Student: How does a nanobody grip a surface where acidic side chains lie among greasy and aromatic ones? That is the problem at this site on the bacterial lysine N-acyltransferase MbtK.

The target sequence is: MKYLMKLHLRTCTQADLPRITTWLHADHVRRAWGDPDGNLELLRAEAPHGSWRAIIVADGVDVGLILWQHPTRHELDVAGLHDIPASVIDIDIMIGEQAATGKGIGSAAIKLVAEAALHNPEVPFVMACAHVENHASQRAFEQAGFRRDRIFDDVPHGHYVLMVRHR

The starting nanobody is: EVQLVESGGGLVQPGGSLRLSCAASGYTLSHFINGWYRQAPGKGREFVAAIDWDGDINYADSVKGRFTISRDNSKNTVYLQMNSLRAEDTAVYYCAASTPTPLALAYWGQGTQVTVSS

The predicted pose of the binder on its target:
Amino acid sequence: MKYLMKLHLRTCTQADLPRITTWLHADHVRRAWGDPDGNLELLRAEAPHGSWRAIIVADGVDVGLILWQHPTRHELDVAGLHDIPASVIDIDIMIGEQAATGKGIGSAAIKLVAEAALHNPEVPFVMACAHVENHASQRAFEQAGFRRDRIFDDVPHGHYVLMVRHR
Amino acid sequence: EVQLVESGGGLVQPGGSLRLSCAASGYTLSHFINGWYRQAPGKGREFVAAIDWDGDINYADSVKGRFTISRDNSKNTVYLQMNSLRAEDTAVYYCAASTPTPLALAYWGQGTQVTVSS
């Protein structure tokens, strides 16, 4: 039996950027998210229409960031994902605090977003892209009810597993 | 406001050359992967070339040896030199900027038409 923890999401605001900057520079985040400068520049900008950002709060502590969005048709086409409708929700996540990794926090946050997204009947399924070598991310999505669908090559970014979850 | 503005497209004969430019404003070019993509009529948008913040370059197999991507950080501009053009290179060419994460093409230009016809 897992230890019961209080987990919730709160809207990310510009006041969160200093903490997020620290997270983006942490080695375990850099391995999955890459160089921090571009990501930080995007997060300083207003979230585009059809995209959302939240802080993961575990037992009253801010521990990570979760993003979800409708992908654009162009992004999907460039990745060779021509059969994926743009009405899906695509999820990205970082657990910024090293001490909070490996504790089921990531999968619990993913589950909250996935379940909320799937309540909307216009969302046929939710998805995520995990690097083929990022086994921790793949496991976190599996624990949140996602399955591996296929491997695909997103040339400037690398090789990824498409993870999907249906209603 | 972020903008990417392509220029340099046009009509050219097979075997000819064009140089595309992408002038970026409102963001720091060297913080992103800068790339060129193209879309031919009836097809999905496809990767052509990219240059990352360290200067590492990737090309689609169909353009290797004919196209050269470059970047001038002082002018916040990305270039695509296209040589030995073929009819199958006919497309709208877009520049884009992305972060290292997948499906993170953050900024797109409006596109410039390249037409290769005899």

Tutor: It has to cover nonpolar surface without stranding charges away from water. All structures here are predicted, and every verdict on binding is computed from them rather than measured. Numbering runs sequentially along each chain, with no antibody scheme. Each variant mutates the working design, the best nanobody so far.

Student: Is F to R at position 32, in CDR1, likely to reinforce the interaction?

Tutor: No, it is predicted to undermine it severely. F32 rests against the target's G38, E41 and L42, whereas the arginine variant has no reliable placement. Losing the ring probably costs more than a positive charge near E41 can repay.

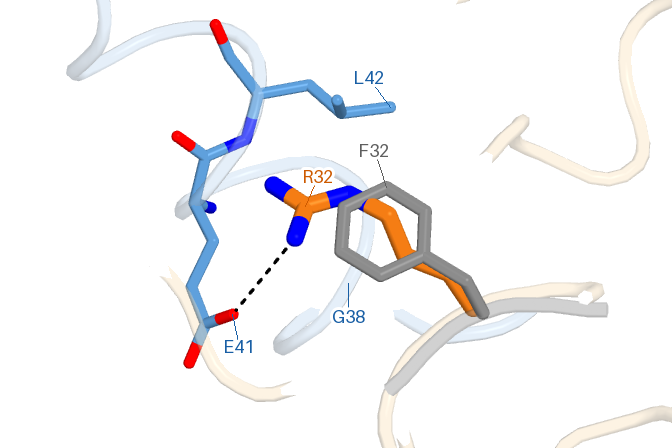
F to R at position 32, with the old side chain gray, the new one orange and target residues G38, E41 and L42 blue. In every panel, a dashed line is a polar contact in that particular model; some don't hold up in repeat predictions, and the text doesn't count them.

Student: In the model, does T to V at position 28 tighten or loosen the complex?

Tutor: Neither appreciably, so T28 stays. This CDR1 residue hydrogen-bonds to the target's E41 through its backbone, which valine can do too. Valine's added packing against E41 brings no evident benefit.

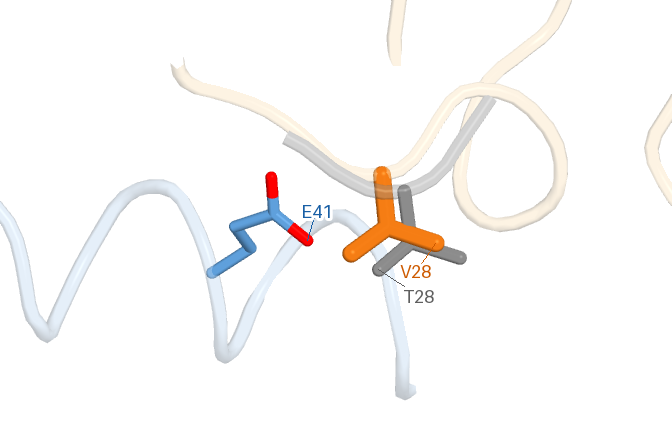
T to V at position 28, beside target E41.

Student: Where does S to E at position 98, in CDR3, land relative to the working design?

Tutor: Far below it in the predictions. The hydrogen bond to the target's H157 survives, while the binder's T99 loses contact with target N39. That hardly explains so large a drop, though an extra carboxylate may be unwelcome at an acidic site.

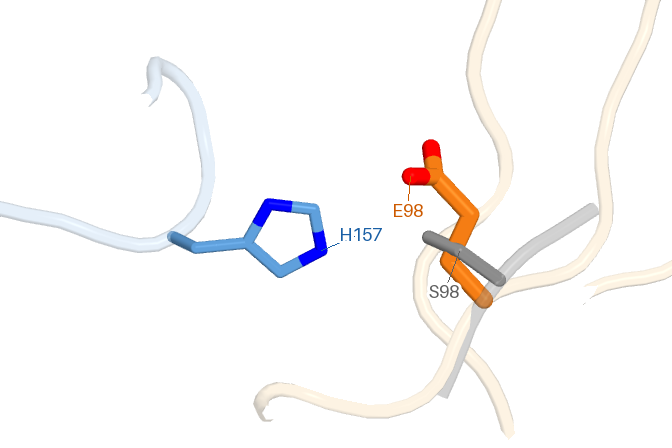
S to E at position 98, beside target H157.

Student: Are F to S at position 32 and L to D at position 103 likely to reinforce binding?

Tutor: No, predicted binding suffers greatly, and the model finds no convincing pose. Both the CDR1 ring and the CDR3 leucine that lies against the target's E75, L76 and C129 are gone. Lost nonpolar packing is a plausible cause, but the blame cannot be divided.

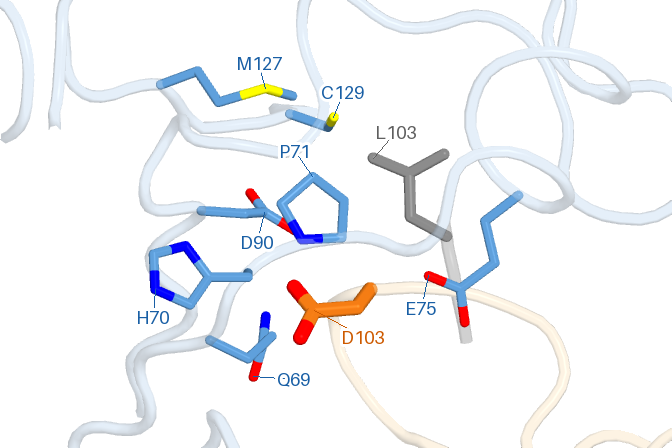
L to D at position 103, laid onto the earlier design's pose, near target E75, D90, M127 and C129.

Student: Do H to Y at position 31 and Y to M at position 107 tighten or loosen the modelled complex?

Tutor: They loosen it. In CDR1, H31 hydrogen-bonds to the target's E41 and, backbone to backbone, to G38. Tyrosine touches both but makes neither bond. In CDR3, methionine gives up Y107's contact with target L42. New hydrogen bonds from the binder's T28 and P100 apparently fail to compensate.

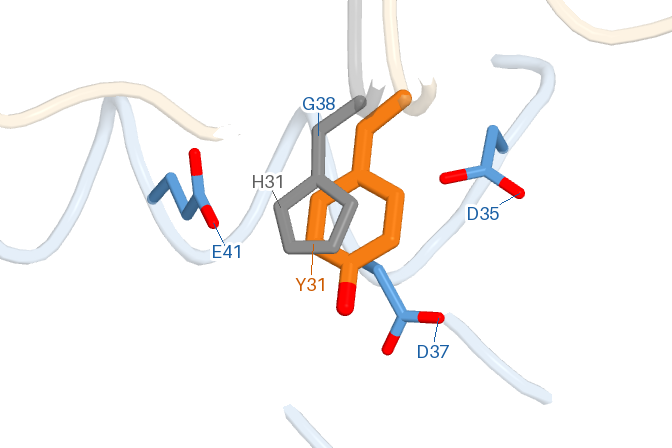
H to Y at position 31, with target D37, G38 and E41.

Student: Where does the variant with T to Y at both positions 99 and 101 land?

Tutor: Below the working design, as computed. Within CDR3, Y101 keeps the target's W33 and also reaches L42, D92 and H157, but Y99 loses G38 and N39. The binder's H31 loses its backbone bond to target G38, and F32 slips off G38 and L42. Two large rings may be crowding CDR1 away.

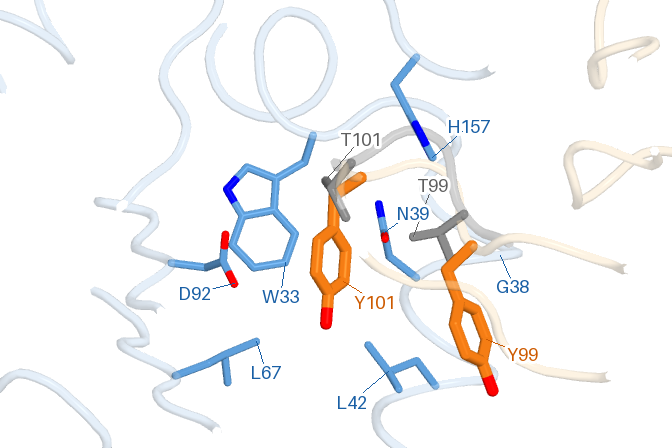
T to Y at positions 99 and 101, among target W33, G38, N39, L42, D92 and H157.

Student: Is the interaction likely to gain from T to V at position 101 with L to I at position 103?

Tutor: No, it is expected to weaken. Valine meets the target's W33 just as threonine does. Isoleucine keeps target L76 but trades E75 and C129 for M127, and the binder's H31 again loses its backbone bond. Branching nearer the backbone may fit poorly at 103, though neither mutation is tested alone.

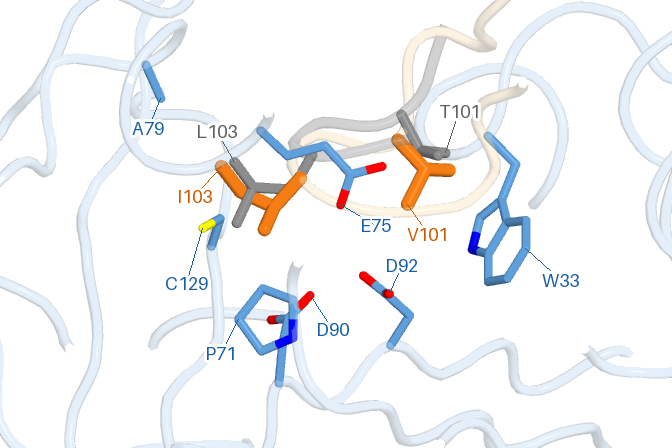
L to I at position 103 and T to V at position 101, with target W33, E75 and C129.

Student: Does T to V at position 99 tighten or loosen the modelled complex?

Tutor: It tightens it, and this becomes the working design. Valine keeps threonine's packing against the target's G38, N39 and L42, although the backbone bond to H157 is absent from this structure. A methyl replaces a hydroxyl with almost no change in shape, which probably makes burial beside L42 cheaper.

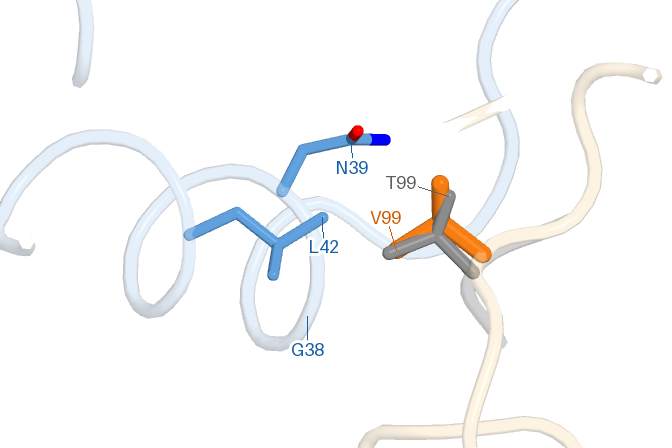
T to V at position 99, against target G38, N39 and L42.

Student: Where do G to R at position 26 and T to S at position 101 leave us?

Tutor: About on par in the predictions, so neither is kept. Position 26, in CDR1, only grazes the target's E41 either way. Serine loses the packing against target W33, while the binder's P102 picks up target F152 and D154, perhaps an even trade.

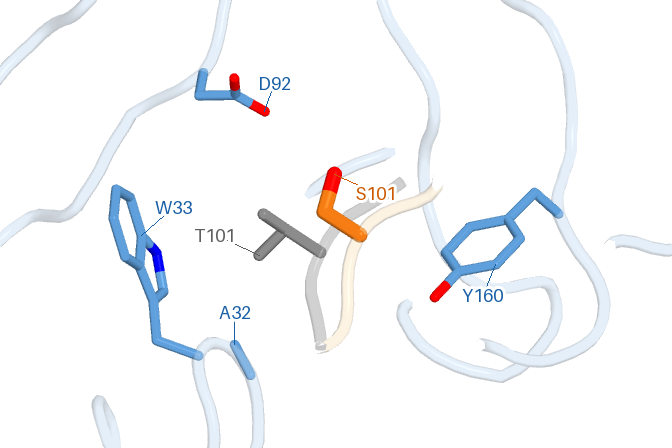
T to S at position 101, near target W33, D92 and Y160.

Student: Is P to D at position 100, in CDR3, likely to reinforce the interaction?

Tutor: No, it is predicted to undermine it badly. Both residues lie against the target's G34, so the contacts don't explain it. This loop may depend on proline's rigidity, or tolerate added negative charge poorly.

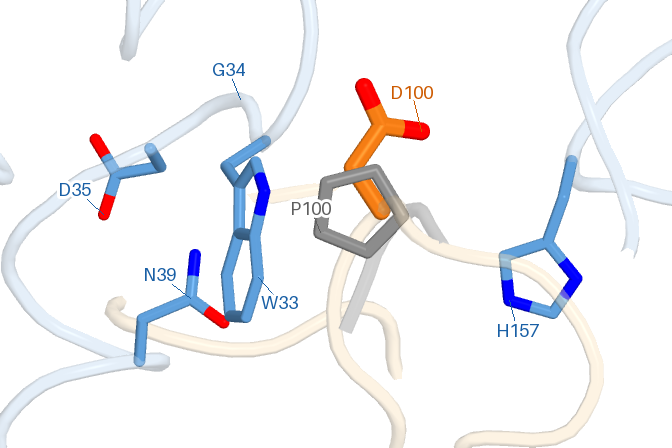
P to D at position 100, near target W33, G34, D35 and N39.

Student: What do T to R at position 101 and A to Y at position 106 do to the modelled complex?

Tutor: They tighten it, and both join V99 in the working design. Arginine still lies against the target's W33, and adds a hydrogen bond to N39 and a salt bridge with D92. Further along CDR3, tyrosine meets target E75, where alanine by this stage has no stable contact. Arginine's long stem and charged tip seem suited to an aromatic, acidic pocket, but the gain belongs to the pair.

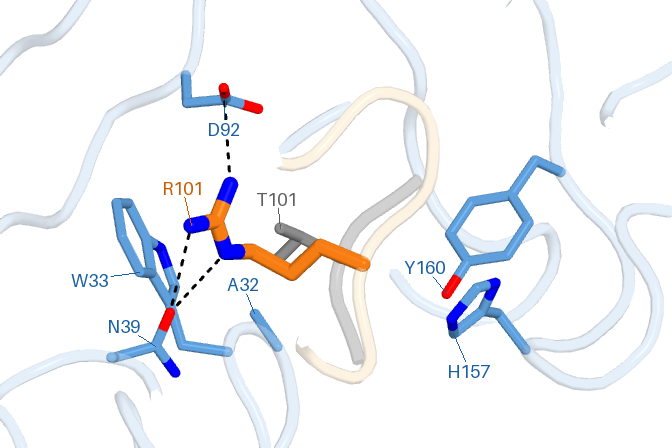
T to R at position 101, with target W33, N39 and D92.

Student: Where does P to D at position 100 land when joined by Y to K at position 106?

Tutor: Roughly level with the working design in the model, so nothing is adopted. D100 keeps the contact with the target's G34. Lysine replaces ring packing against target E75 with a salt bridge and touches L42. The binder's L103 loses target D90 and M127, so gains and losses may cancel.

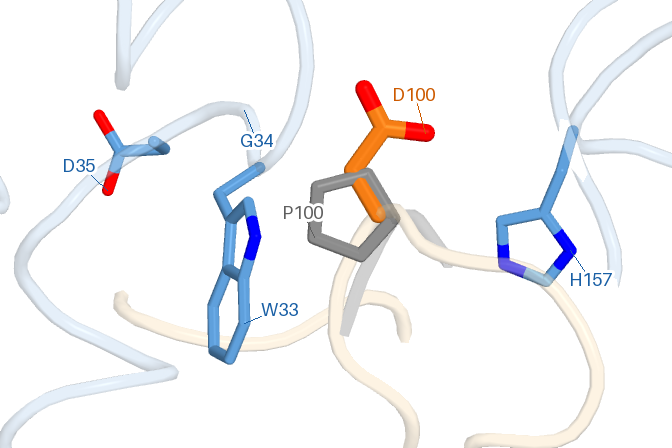
P to D at position 100, with target W33, G34, D35 and H157.

Student: Is binding likely to be reinforced by I to L at position 57 with P to D at position 100?

Tutor: No, it is predicted to stay much as it is, and the working design stands. Position 57, in CDR2, has no lasting target contact with either residue. Aspartate gives up proline's packing against the target's G34 and merely brushes W33 and H157.

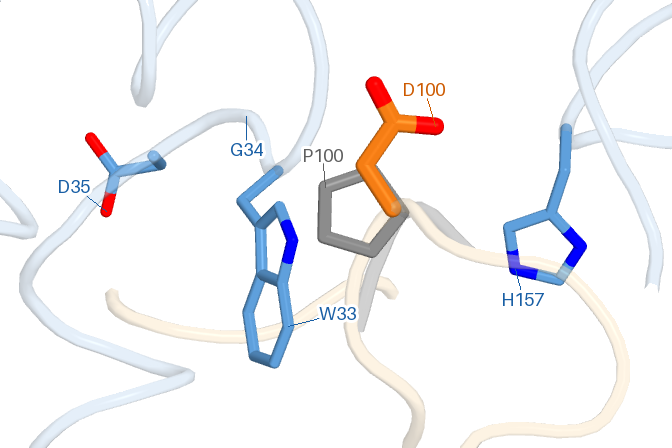
P to D at position 100, beside target W33, G34 and H157.

Student: Does P to D at position 100, alone on this working design, tighten or loosen the complex?

Tutor: Neither; the modelled binding is about unchanged, and proline stays. Aspartate only skims the target's G34 and nearby residues. Yet the same mutation is very costly before R101 and Y106 arrive. Perhaps their contacts steady the loop, or arginine offsets the charge. A mutation's effect depends on its neighbours.

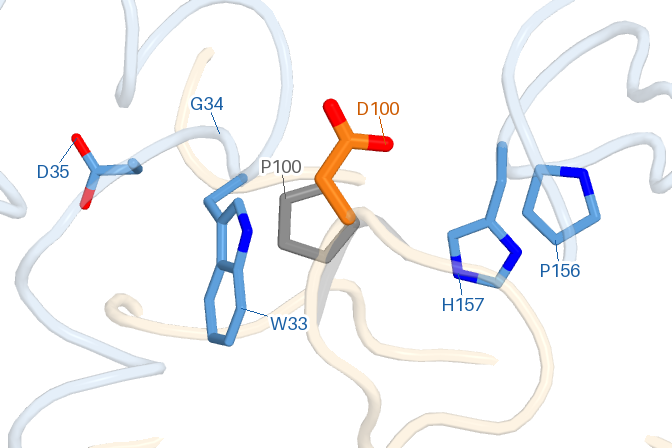
P to D at position 100, among target G34, D35, P156 and H157.

Student: Where does I to L at position 57 with Y to K at position 106 land?

Tutor: On par, by prediction, and neither is carried forward. L57 makes no stable contact, and lysine here scarcely reaches the target's E75, so its salt bridge is not dependable. Losing tyrosine's packing so cheaply hints that R101 matters more than Y106.

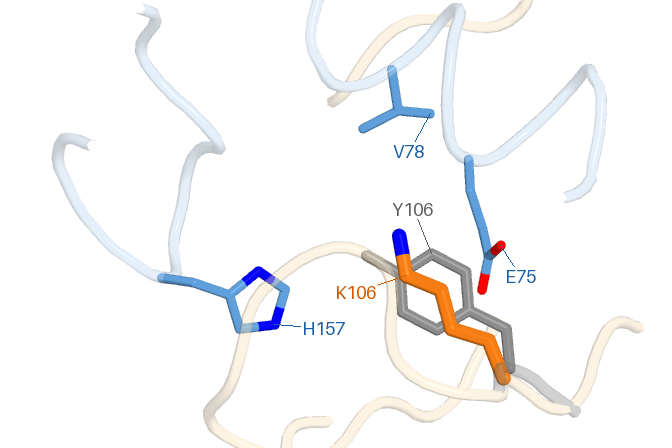
Y to K at position 106, near target E75, V78 and H157.

Student: Is P to N at position 100 likely to reinforce the interaction?

Tutor: No, the model leaves it about as is, so we keep proline. Asparagine turns the packing against the target's G34 into a glancing touch. It behaves like aspartate, suggesting that charge here now matters little.

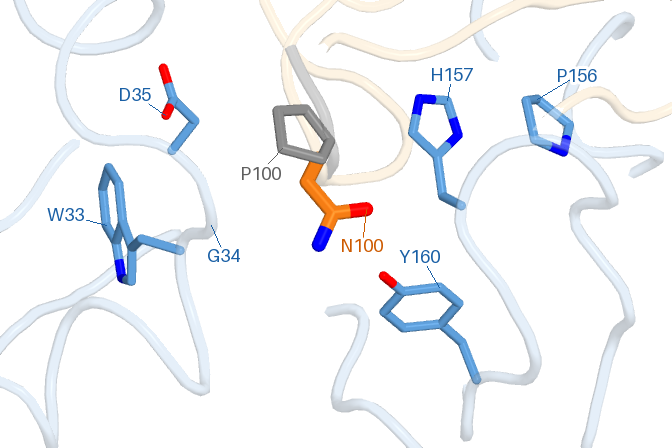
P to N at position 100, near target W33, G34, H157 and Y160.

Student: Does P to E at position 100 tighten or loosen the modelled complex?

Tutor: Neither to any clear degree, so it is not kept. Glutamate stays against the target's G34 and hydrogen-bonds to the backbone of D35. The binder's L103 loses target D90 and M127, which may offset that bond.

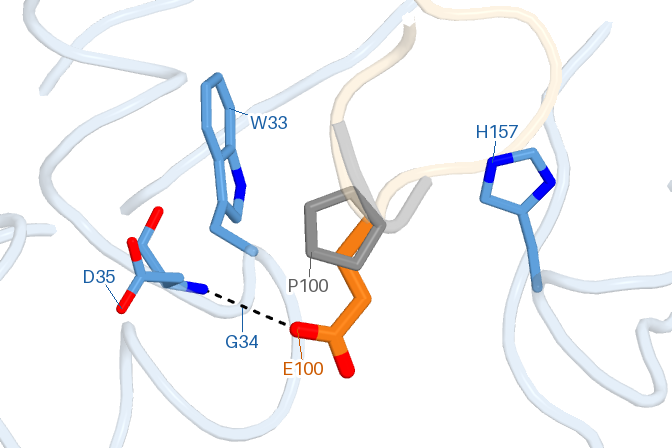
P to E at position 100, beside target G34 and D35.

Student: Which design comes out best overall?

Tutor: The one with T to V at position 99, T to R at position 101 and A to Y at position 106. It is predicted to be far better than the start, with a confidently modelled interface.

Its sequence is: EVQLVESGGGLVQPGGSLRLSCAASGYTLSHFINGWYRQAPGKGREFVAAIDWDGDINYADSVKGRFTISRDNSKNTVYLQMNSLRAEDTAVYYCAASVPRPLALYYWGQGTQVTVSS

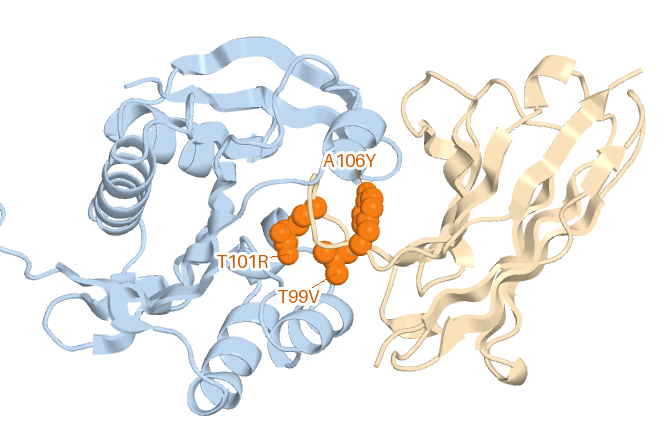
The whole final complex, with the target pale blue, the binder pale orange and side chains that differ from the start as orange spheres.

Student: So what does this target want from a binder?

Tutor: The predictions favor a CDR3 with compact, nonpolar valine at 99 against the target's L42, and arginine at 101 spanning target W33 and D92, though that gain comes paired with Y106. They favor keeping the ring of the binder's F32 and, on the evidence of paired mutations only, its hydrogen-bonding H31 and the packing of L103 and Y107. Binder framework residues Y37, R45, F47 and W108 extend the interface over target H74, V78, V155 and P156.

Binder positions 26, 28, 57 and 106 tolerate the substitutions tried, as does 100 once R101 and Y106 have been introduced. The predictions argue against aspartate at 100 before that, glutamate at 98, tyrosines at both 99 and 101, and trading the nonpolar side chains at 32 and 103 for polar or charged ones.